Side-chain replacements in a minibinder directed at an archaeal HIT domain protein

The target was a HIT domain-containing protein from a Candidatus Bathyarchaeota archaeon, with the sequence: MKALNCPLCELDLAEEKIYFEDNSFIVLRTRSLKGHKERIMIVWKQHDHTISYKAQERALDILSRIGRKVFGYTPKFVIMDSTFATINDHWHLVVSDLDPKSEDFDQILATRWIRVVDNTLAVESEARNVQVG

The starting design was a minibinder of 92 residues: SLRARRGKRYIIRLLRRKLEELRRAVDRYERYGDVGELQYAERDAIFAIFDARDIAQAAGVDMEWFERARDAMWAYMDGEREAVREAERLLG

Predicted starting complex, target first:
Amino acid sequence: MKALNCPLCELDLAEEKIYFEDNSFIVLRTRSLKGHKERIMIVWKQHDHTISYKAQERALDILSRIGRKVFGYTPKFVIMDSTFATINDHWHLVVSDLDPKSEDFDQILATRWIRVVDNTLAVESEARNVQVG
Amino acid sequence: SLRARRGKRYIIRLLRRKLEELRRAVDRYERYGDVGELQYAERDAIFAIFDARDIAQAAGVDMEWFERARDAMWAYMDGEREAVREAERLLG
């Protein structure tokens, strides 16, 4: 379902840097990096406020794979649930490095919806990438 | 194995804590309509369940047990109240 005037329903994929896309999700670089070296989001392709927990699990699997590559320059990156963000009626997650010089550093530290991922210890994520077999 | 037993014990401790927080948040939501605290507890549980899955796979924990615990917690968060009993049993 698409909603009128929703920026996430009307993404111009020709103008975006896309890291991953399938029938359900798009992973792309955000237009505003807010001072981060990399800042990405995973967006559910329909206009839904919530999605099933199985879909959320799959979104986190996708981010684990993509995030290890995109954020390979840093030992830690953060996943932020944007449920209370300006666009809170279209499910997505935002992911960035944890950089004290970023415009949103204090907001990140104050956010209850934050998960910090330790990229230096992500060795076991490779085993899950072969789960199709 | 010792690694699997240690991993399972850690997962039980982690998910029991999140389930306790969920129960309190659900109770406050049902009594007072506190949607914000329920959303916080649900997000914490979603991330904790995802972390626990990584640990279970890496440690060789019985994945059938883990998936049943996960599914019970998801069902409870979806509003299926009786699922909390199964979740507590599996995490006890």

The site comprised a helical stretch of the target, bearing Tyr53, Lys54, Glu57, Leu60 and Asp61, together with Arg115 on a strand and the loop residues Asp81, Arg112 and Trp113. The binder faced this mixed nonpolar and charged surface with its second and third helices. All structures and effects on binding were computed, and none was measured. Each variant was made from, and compared with, the best design up to that point, termed the reference.

The first variant, p.Arg43Tyr, replaced a second-helix arginine that formed a salt bridge with target Asp81 and a hydrogen bond with target Thr83. The prediction was that this may render the binder less potent than the reference. No reliable pose emerged, but a neutral tyrosine could presumably not substitute for the charge pairing with Asp81.

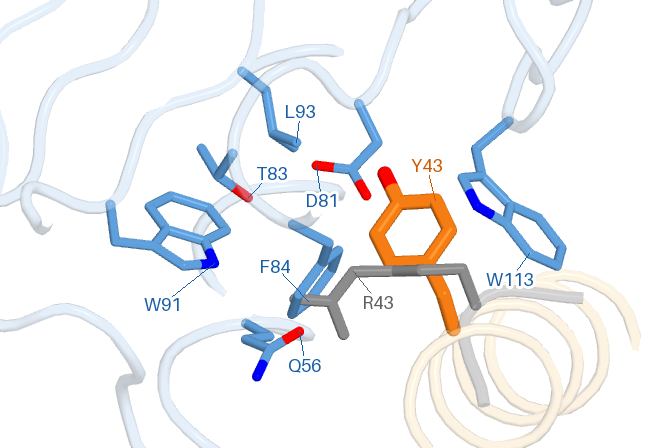
The p.Arg43Tyr replacement, with the old side chain in gray, the new one in orange, and target residues including Asp81, Thr83 and Trp113 in blue. Here and below, any dashes link polar atoms that lie close in one sampled model; some don't hold up in repeat predictions, and the text doesn't count them.

Further along the same helix, p.Phe50Thr removed a ring that rested against target Leu60 and Asp61. Applied to this binder, it yielded a looser predicted complex, whose geometry was uncertain. Threonine was probably too short to cover Leu60, and its branched side chain is also less suited to a helix.

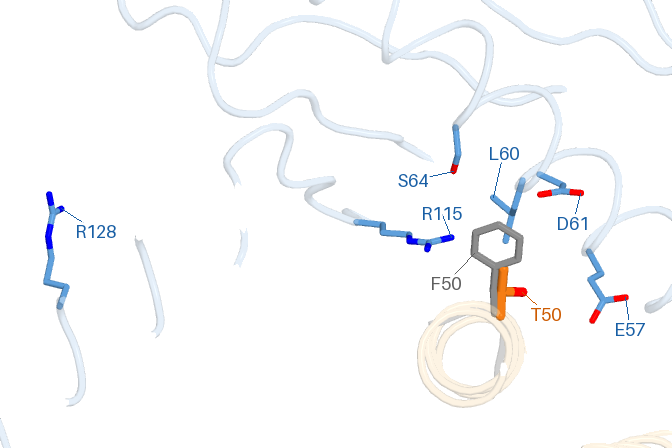
The p.Phe50Thr replacement beside target Glu57, Leu60, Asp61 and Ser64.

In the third helix, p.Met77Leu altered a residue in contact with target Tyr53. Predicted affinity was severely compromised, and the binder could not be placed with confidence. Although both residues are hydrophobic, the flexible, unbranched methionine may have fitted the tyrosine ring in a way that leucine could not.

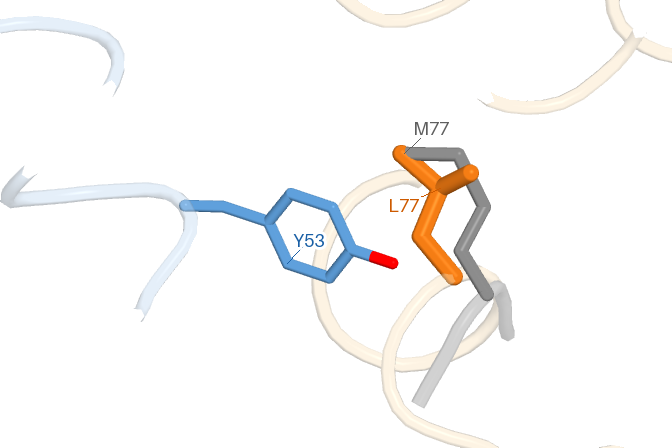
The p.Met77Leu replacement laid onto the reference pose, with target Tyr53.

The replacement p.Phe50Tyr added a hydroxyl to the ring lying on target Leu60 and Asp61. It was predicted to render the binder more potent, and this variant became the reference. Tyr50 retained those contacts, reached target Glu57 and Arg115, and formed hydrogen bonds with the side chains of Asp61 and Ser64 and the backbone of Leu60 and Asp61. The likely advantage was that one residue could now both cover the leucine and engage its polar surroundings.

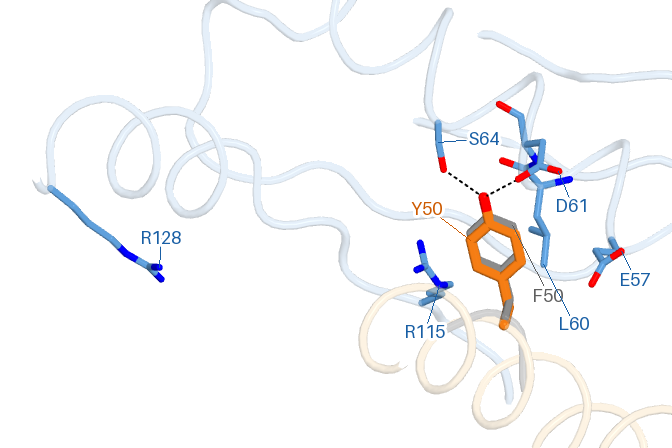
The p.Phe50Tyr replacement among target Glu57, Leu60, Asp61, Ser64 and Arg115.

The variant p.Asp44Pro + p.Trp74Tyr changed a second-helix aspartate that only grazed target Trp113 and a third-helix tryptophan that lay across target Tyr53, Lys54 and Glu57. The pair yielded a much looser binder in the calculation, with no dependable pose. Proline may have distorted the helix, and tyrosine offers less surface than tryptophan, but the effects could not be separated.

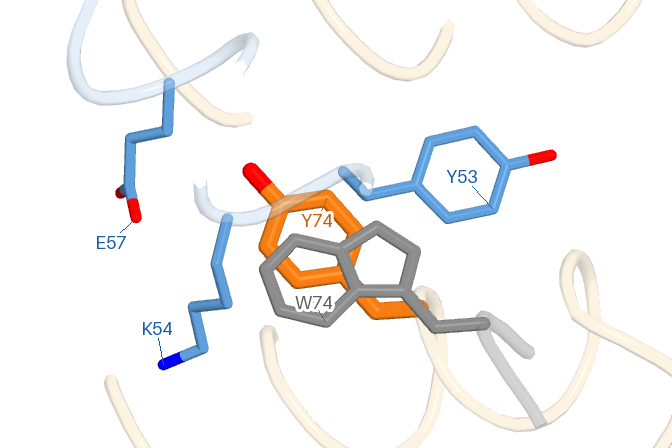
The p.Trp74Tyr replacement with target Tyr53, Lys54 and Glu57.

In p.Arg43Leu + p.Tyr50Lys, the arginine contacting target Asp81 and Trp113 was replaced along with the tyrosine seated at target Leu60 and Asp61. Expected affinity was heavily compromised, and the binding mode was left unresolved. Loss of the salt bridge, loss of the aromatic ring, or both could have been responsible.

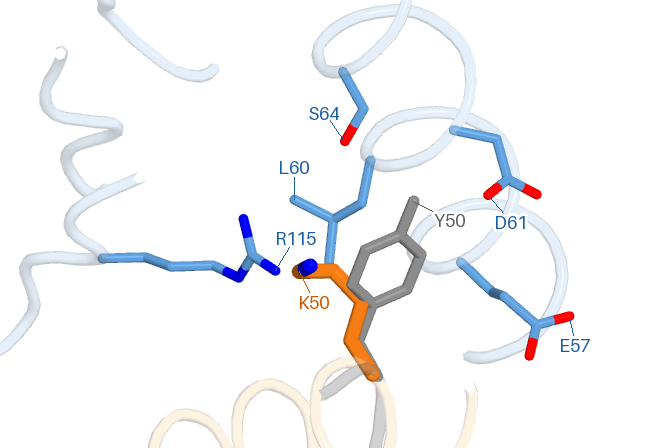
The p.Tyr50Lys replacement superimposed on the reference pose, near target Glu57, Leu60 and Asp61.

The single replacement p.Trp74Leu put an aliphatic side chain where the indole had covered target Tyr53, Lys54 and Glu57. Modelling indicated that it may render the binder far less potent than the reference. No trustworthy arrangement was obtained, though leucine plausibly lacked the reach and flat face needed to span these residues.

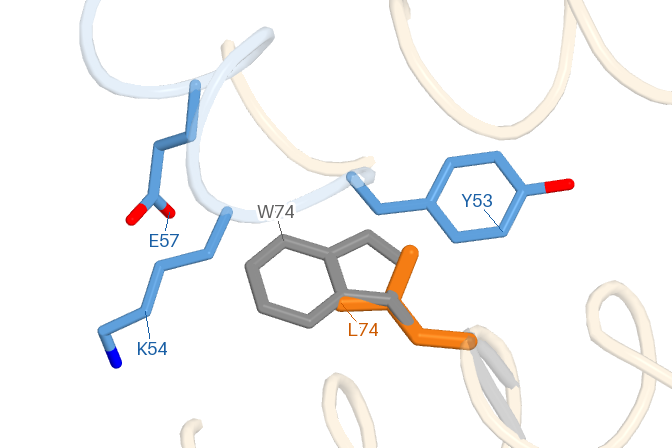
The p.Trp74Leu replacement laid onto the reference pose, against target Tyr53, Lys54 and Glu57.

The variant p.Ile46Leu + p.Tyr50Arg exchanged a second-helix isoleucine touching target Tyr53 and the tyrosine that was hydrogen-bonded around target Asp61. It yielded a markedly looser predicted binder. Leu46 contacted target Tyr53, Gln56 and Leu60, while Arg50 lay against Leu60 and paired with Asp61. However, the binder shifted, and its Arg70 lost a salt bridge to target Glu57. The new ion pair apparently did not offset these disturbances, which could not be assigned to either replacement alone.

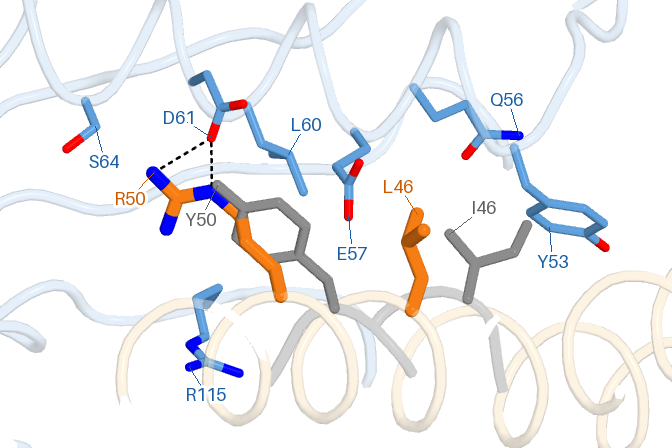
The p.Ile46Leu + p.Tyr50Arg replacements with target Tyr53, Gln56, Leu60 and Asp61.

The replacement p.Arg70His affected that third-helix arginine, which paired with target Glu57 while lying near the like charge of target Lys54. Computed affinity was strongly compromised, and the variant had no well-defined placement. Histidine is shorter and mostly uncharged, so losing the salt bridge probably outweighed any relief from repulsion.

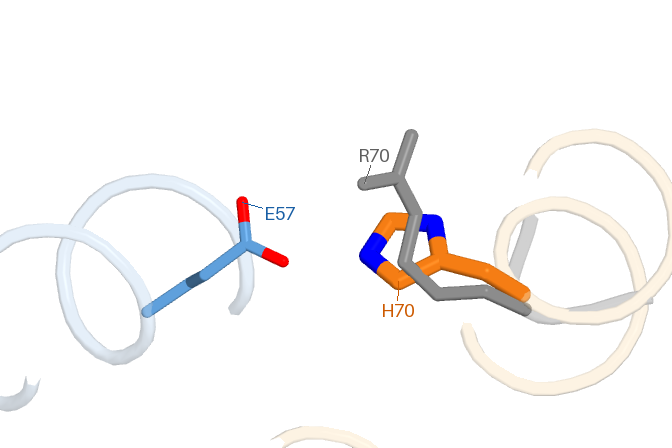
The p.Arg70His replacement superimposed on the reference pose, with target Glu57.

In the second helix, p.Phe47Ile replaced a ring set against target Leu60 and Arg115. This was expected to render the binder much less potent. The new contacts could not be established, but a flat ring can pack against both a leucine and an arginine, and the shorter, branched isoleucine may have been unable to do so.

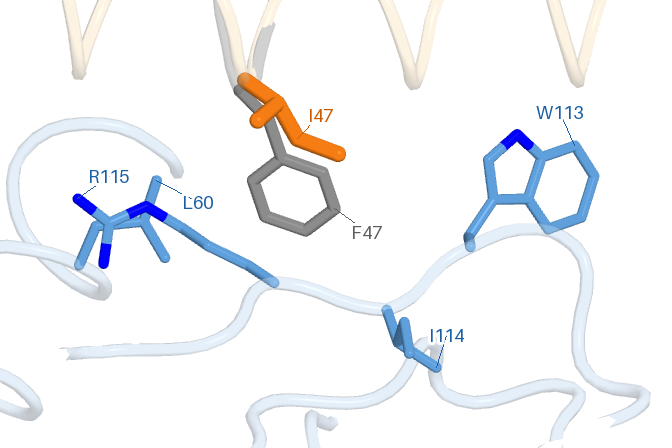
The p.Phe47Ile replacement laid onto the reference pose, near target Leu60, Trp113, Ile114 and Arg115.

One turn further on, p.Asp51Leu removed the carboxylate that formed a salt bridge with target Arg115. The outcome was a looser modelled binder. Leu51 found no stable partner, and the pose moved, bringing binder Phe47 against target Ile114. That added packing seemed a poor exchange for charge complementarity with the arginine.

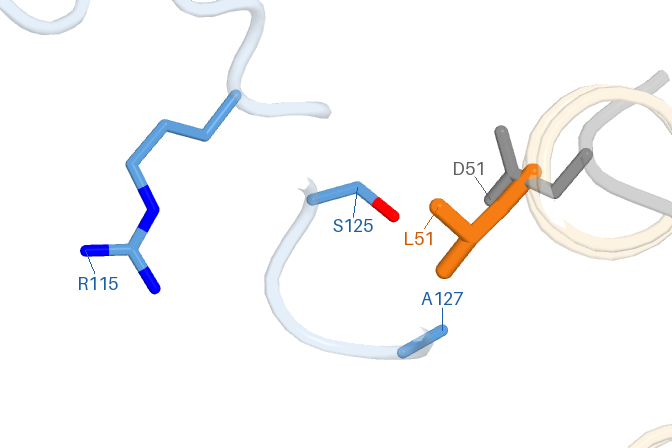
The p.Asp51Leu replacement with target Arg115, Ser125 and Ala127.

With p.Trp74Phe, a phenyl ring took the place of the indole on target Tyr53, Lys54 and Glu57. Predicted affinity was again severely compromised, without a credible pose. Aromatic character alone thus appeared insufficient, suggesting that the size or polarity of the indole mattered.

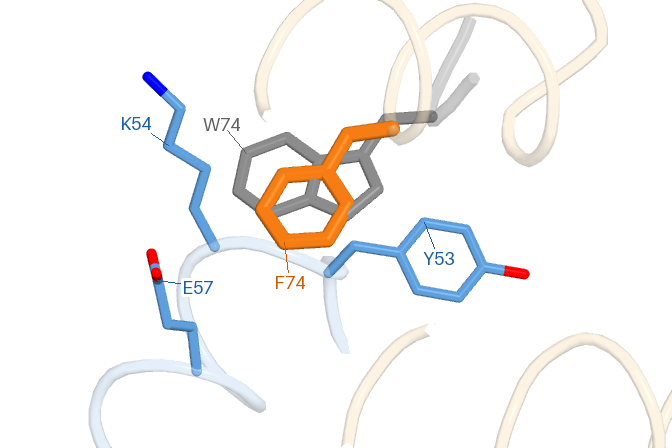
The p.Trp74Phe replacement beside target Tyr53, Lys54 and Glu57.

The replacement p.Phe47Gln introduced an amide where the ring had met target Leu60 and Arg115. According to the prediction, it may render the binder far less potent than the reference. Although the structure was uncertain, this result and that for isoleucine together pointed to a need for a broad, nonpolar ring.

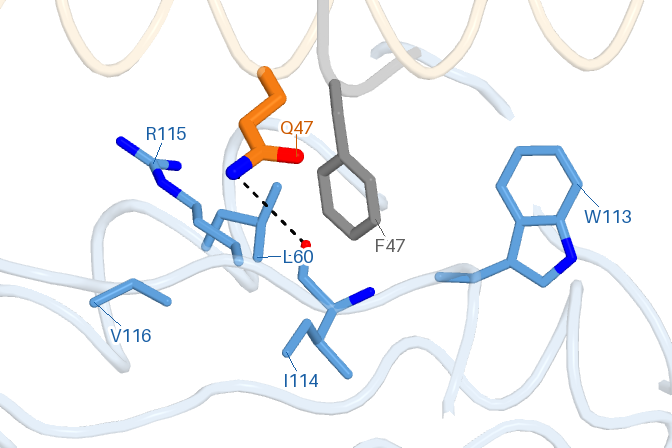
The p.Phe47Gln replacement among target Leu60, Trp113, Ile114, Arg115 and Val116.

The variant p.Arg3Gln + p.Asp54Leu changed residues in the first and second helices, respectively, neither of which had a persistent target contact. It yielded a tighter predicted binder, and both replacements were carried into the new reference. Gln3 still had no regular partner, and Leu54 only brushed target Val123 and Glu126, so the contacts did little to explain the gain. Removing a negative charge near Glu126 may have helped, but neither replacement was tested alone.

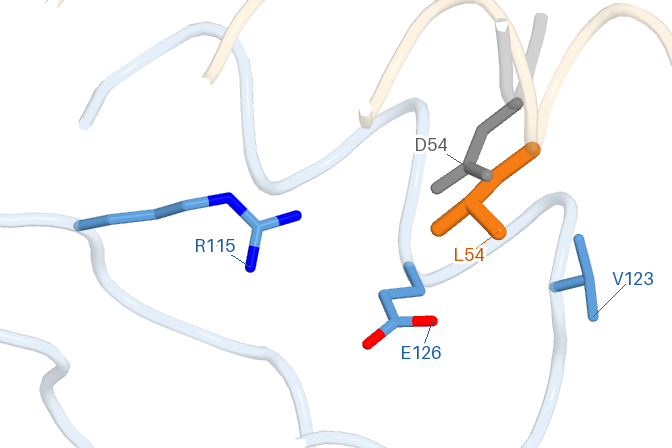
The p.Asp54Leu replacement with target Arg115, Val123 and Glu126.

In p.Glu37Asp + p.Tyr50His, a second-helix glutamate paired with target Arg112 was changed together with the tyrosine contacting target Glu57, Leu60, Asp61 and Arg115. Expected affinity was compromised. Asp37 preserved the salt bridge, and His50 kept a hydrogen bond to Asp61 and packing with Glu57 and Leu60, but lacked the backbone hydrogen bonds and the Arg115 contact. Binder Phe47 and Leu54 gained packing with target Ile79 and Val123, respectively, whereas binder Arg70 parted from target Glu57 and Lys54. The smaller ring at position 50 was a plausible cause, although the shorter acid could also have contributed.

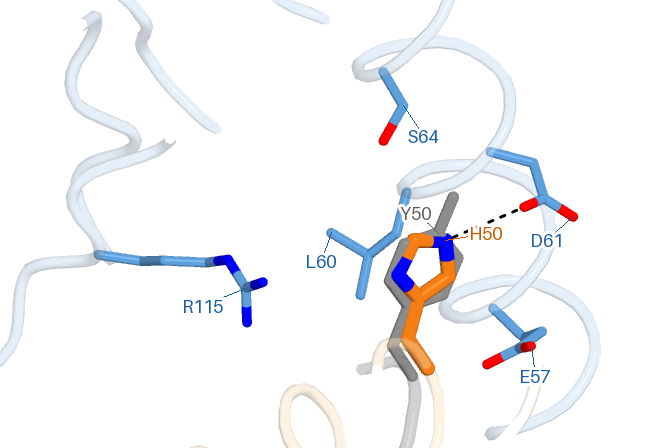
The p.Tyr50His replacement near target Glu57, Leu60, Asp61 and Arg115.

The replacement p.Ile46Phe enlarged a side chain whose contact had been with target Tyr53. It was predicted to render the binder more potent and was adopted into the reference. Phe46 kept that contact and extended to target Gln56, Glu57 and Leu60, probably filling space along the target helix. Leucine had also reached further here, but any benefit would have been obscured by the accompanying change at position 50.

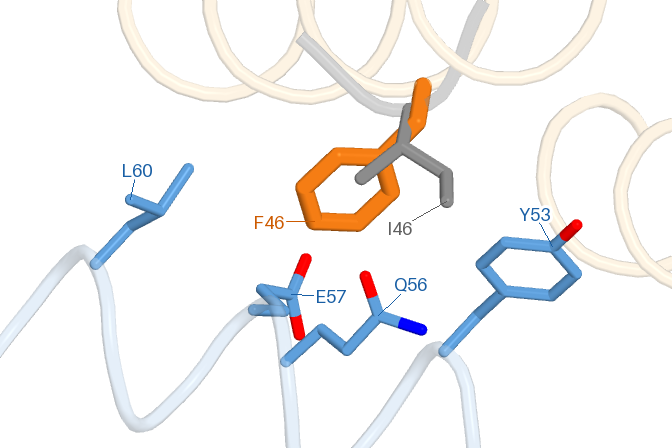
The p.Ile46Phe replacement against target Tyr53, Gln56, Glu57 and Leu60.

The variant p.Gln3Arg + p.Asp44Glu altered a glutamine that now lightly touched target Gln131 and an aspartate with no consistent target contact. It yielded a binder computed to be about equivalent to the reference, which was retained. Arg3 lay near the like charge of target Arg128, and Glu44 remained unengaged. The tolerance of arginine suggested, without proving, that position 54 had mattered more than position 3 in their earlier joint gain.

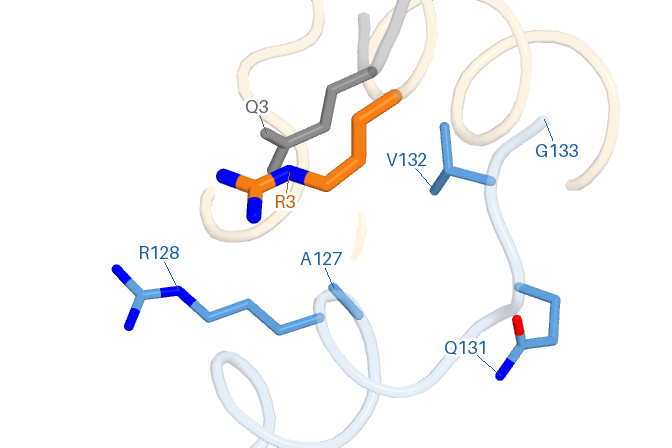
The p.Gln3Arg replacement with target Ala127, Arg128 and Gln131.

With p.Trp74Asp, a small acid replaced the indole spanning target Tyr53, Lys54 and Glu57. Modelled affinity was compromised. Asp74 touched only Tyr53, while binder Asp71 gained a salt bridge to target Lys54 and binder Gln39 came against target Phe84. These contacts may have partly offset the lost surface. The penalty was milder than for leucine or phenylalanine, although those had been compared with an earlier reference.

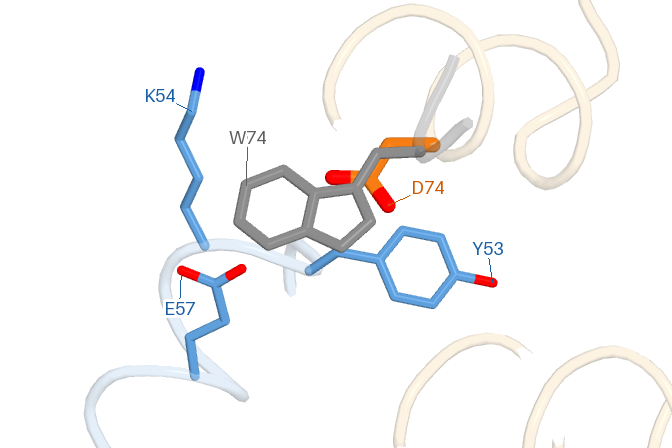
The p.Trp74Asp replacement beside target Tyr53, Lys54 and Glu57.

The best design of the series carried p.Arg3Gln + p.Ile46Phe + p.Phe50Tyr + p.Asp54Leu. It ranked far above the start in predicted binding, had a confidently modelled interface, and had the sequence: SLQARRGKRYIIRLLRRKLEELRRAVDRYERYGDVGELQYAERDAFFAIYDARLIAQAAGVDMEWFERARDAMWAYMDGEREAVREAERLLG

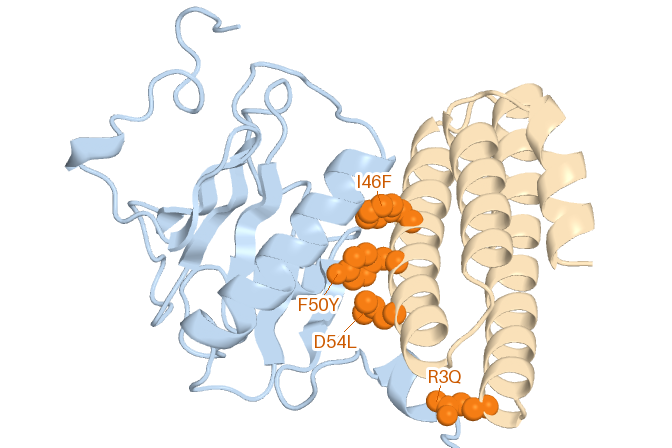
The whole final complex, with the target in pale blue, the binder in pale orange, and side chains differing from the start as orange spheres.

Overall, the predictions favored a binder that covered the target helix from Tyr53 to Asp61 with large, mainly aromatic side chains. The preferred residues were phenylalanine at position 46 along that helix, phenylalanine at 47 against target Leu60 and Arg115, and tyrosine at 50, which combined packing with a hydrogen bond to target Asp61. Tryptophan at 74 and methionine at 77 completed the cover around target Tyr53. Complementary charges surrounded this core: binder Arg43 paired with target Asp81, binder Asp51 with target Arg115, and binder Arg70 with target Glu57. Binder Glu37 also paired with target Arg112, and binder Arg53 with target Glu57 and Asp61, although the need for these charges was not tested. Leucine at 54 was favored in company with glutamine at 3. The predictions argued against shrinking the aromatic residues, neutralizing the tested salt bridges and, less certainly, placing proline in the second helix. Even conservative exchanges, such as leucine for Met77 or phenylalanine for Trp74, carried large predicted costs.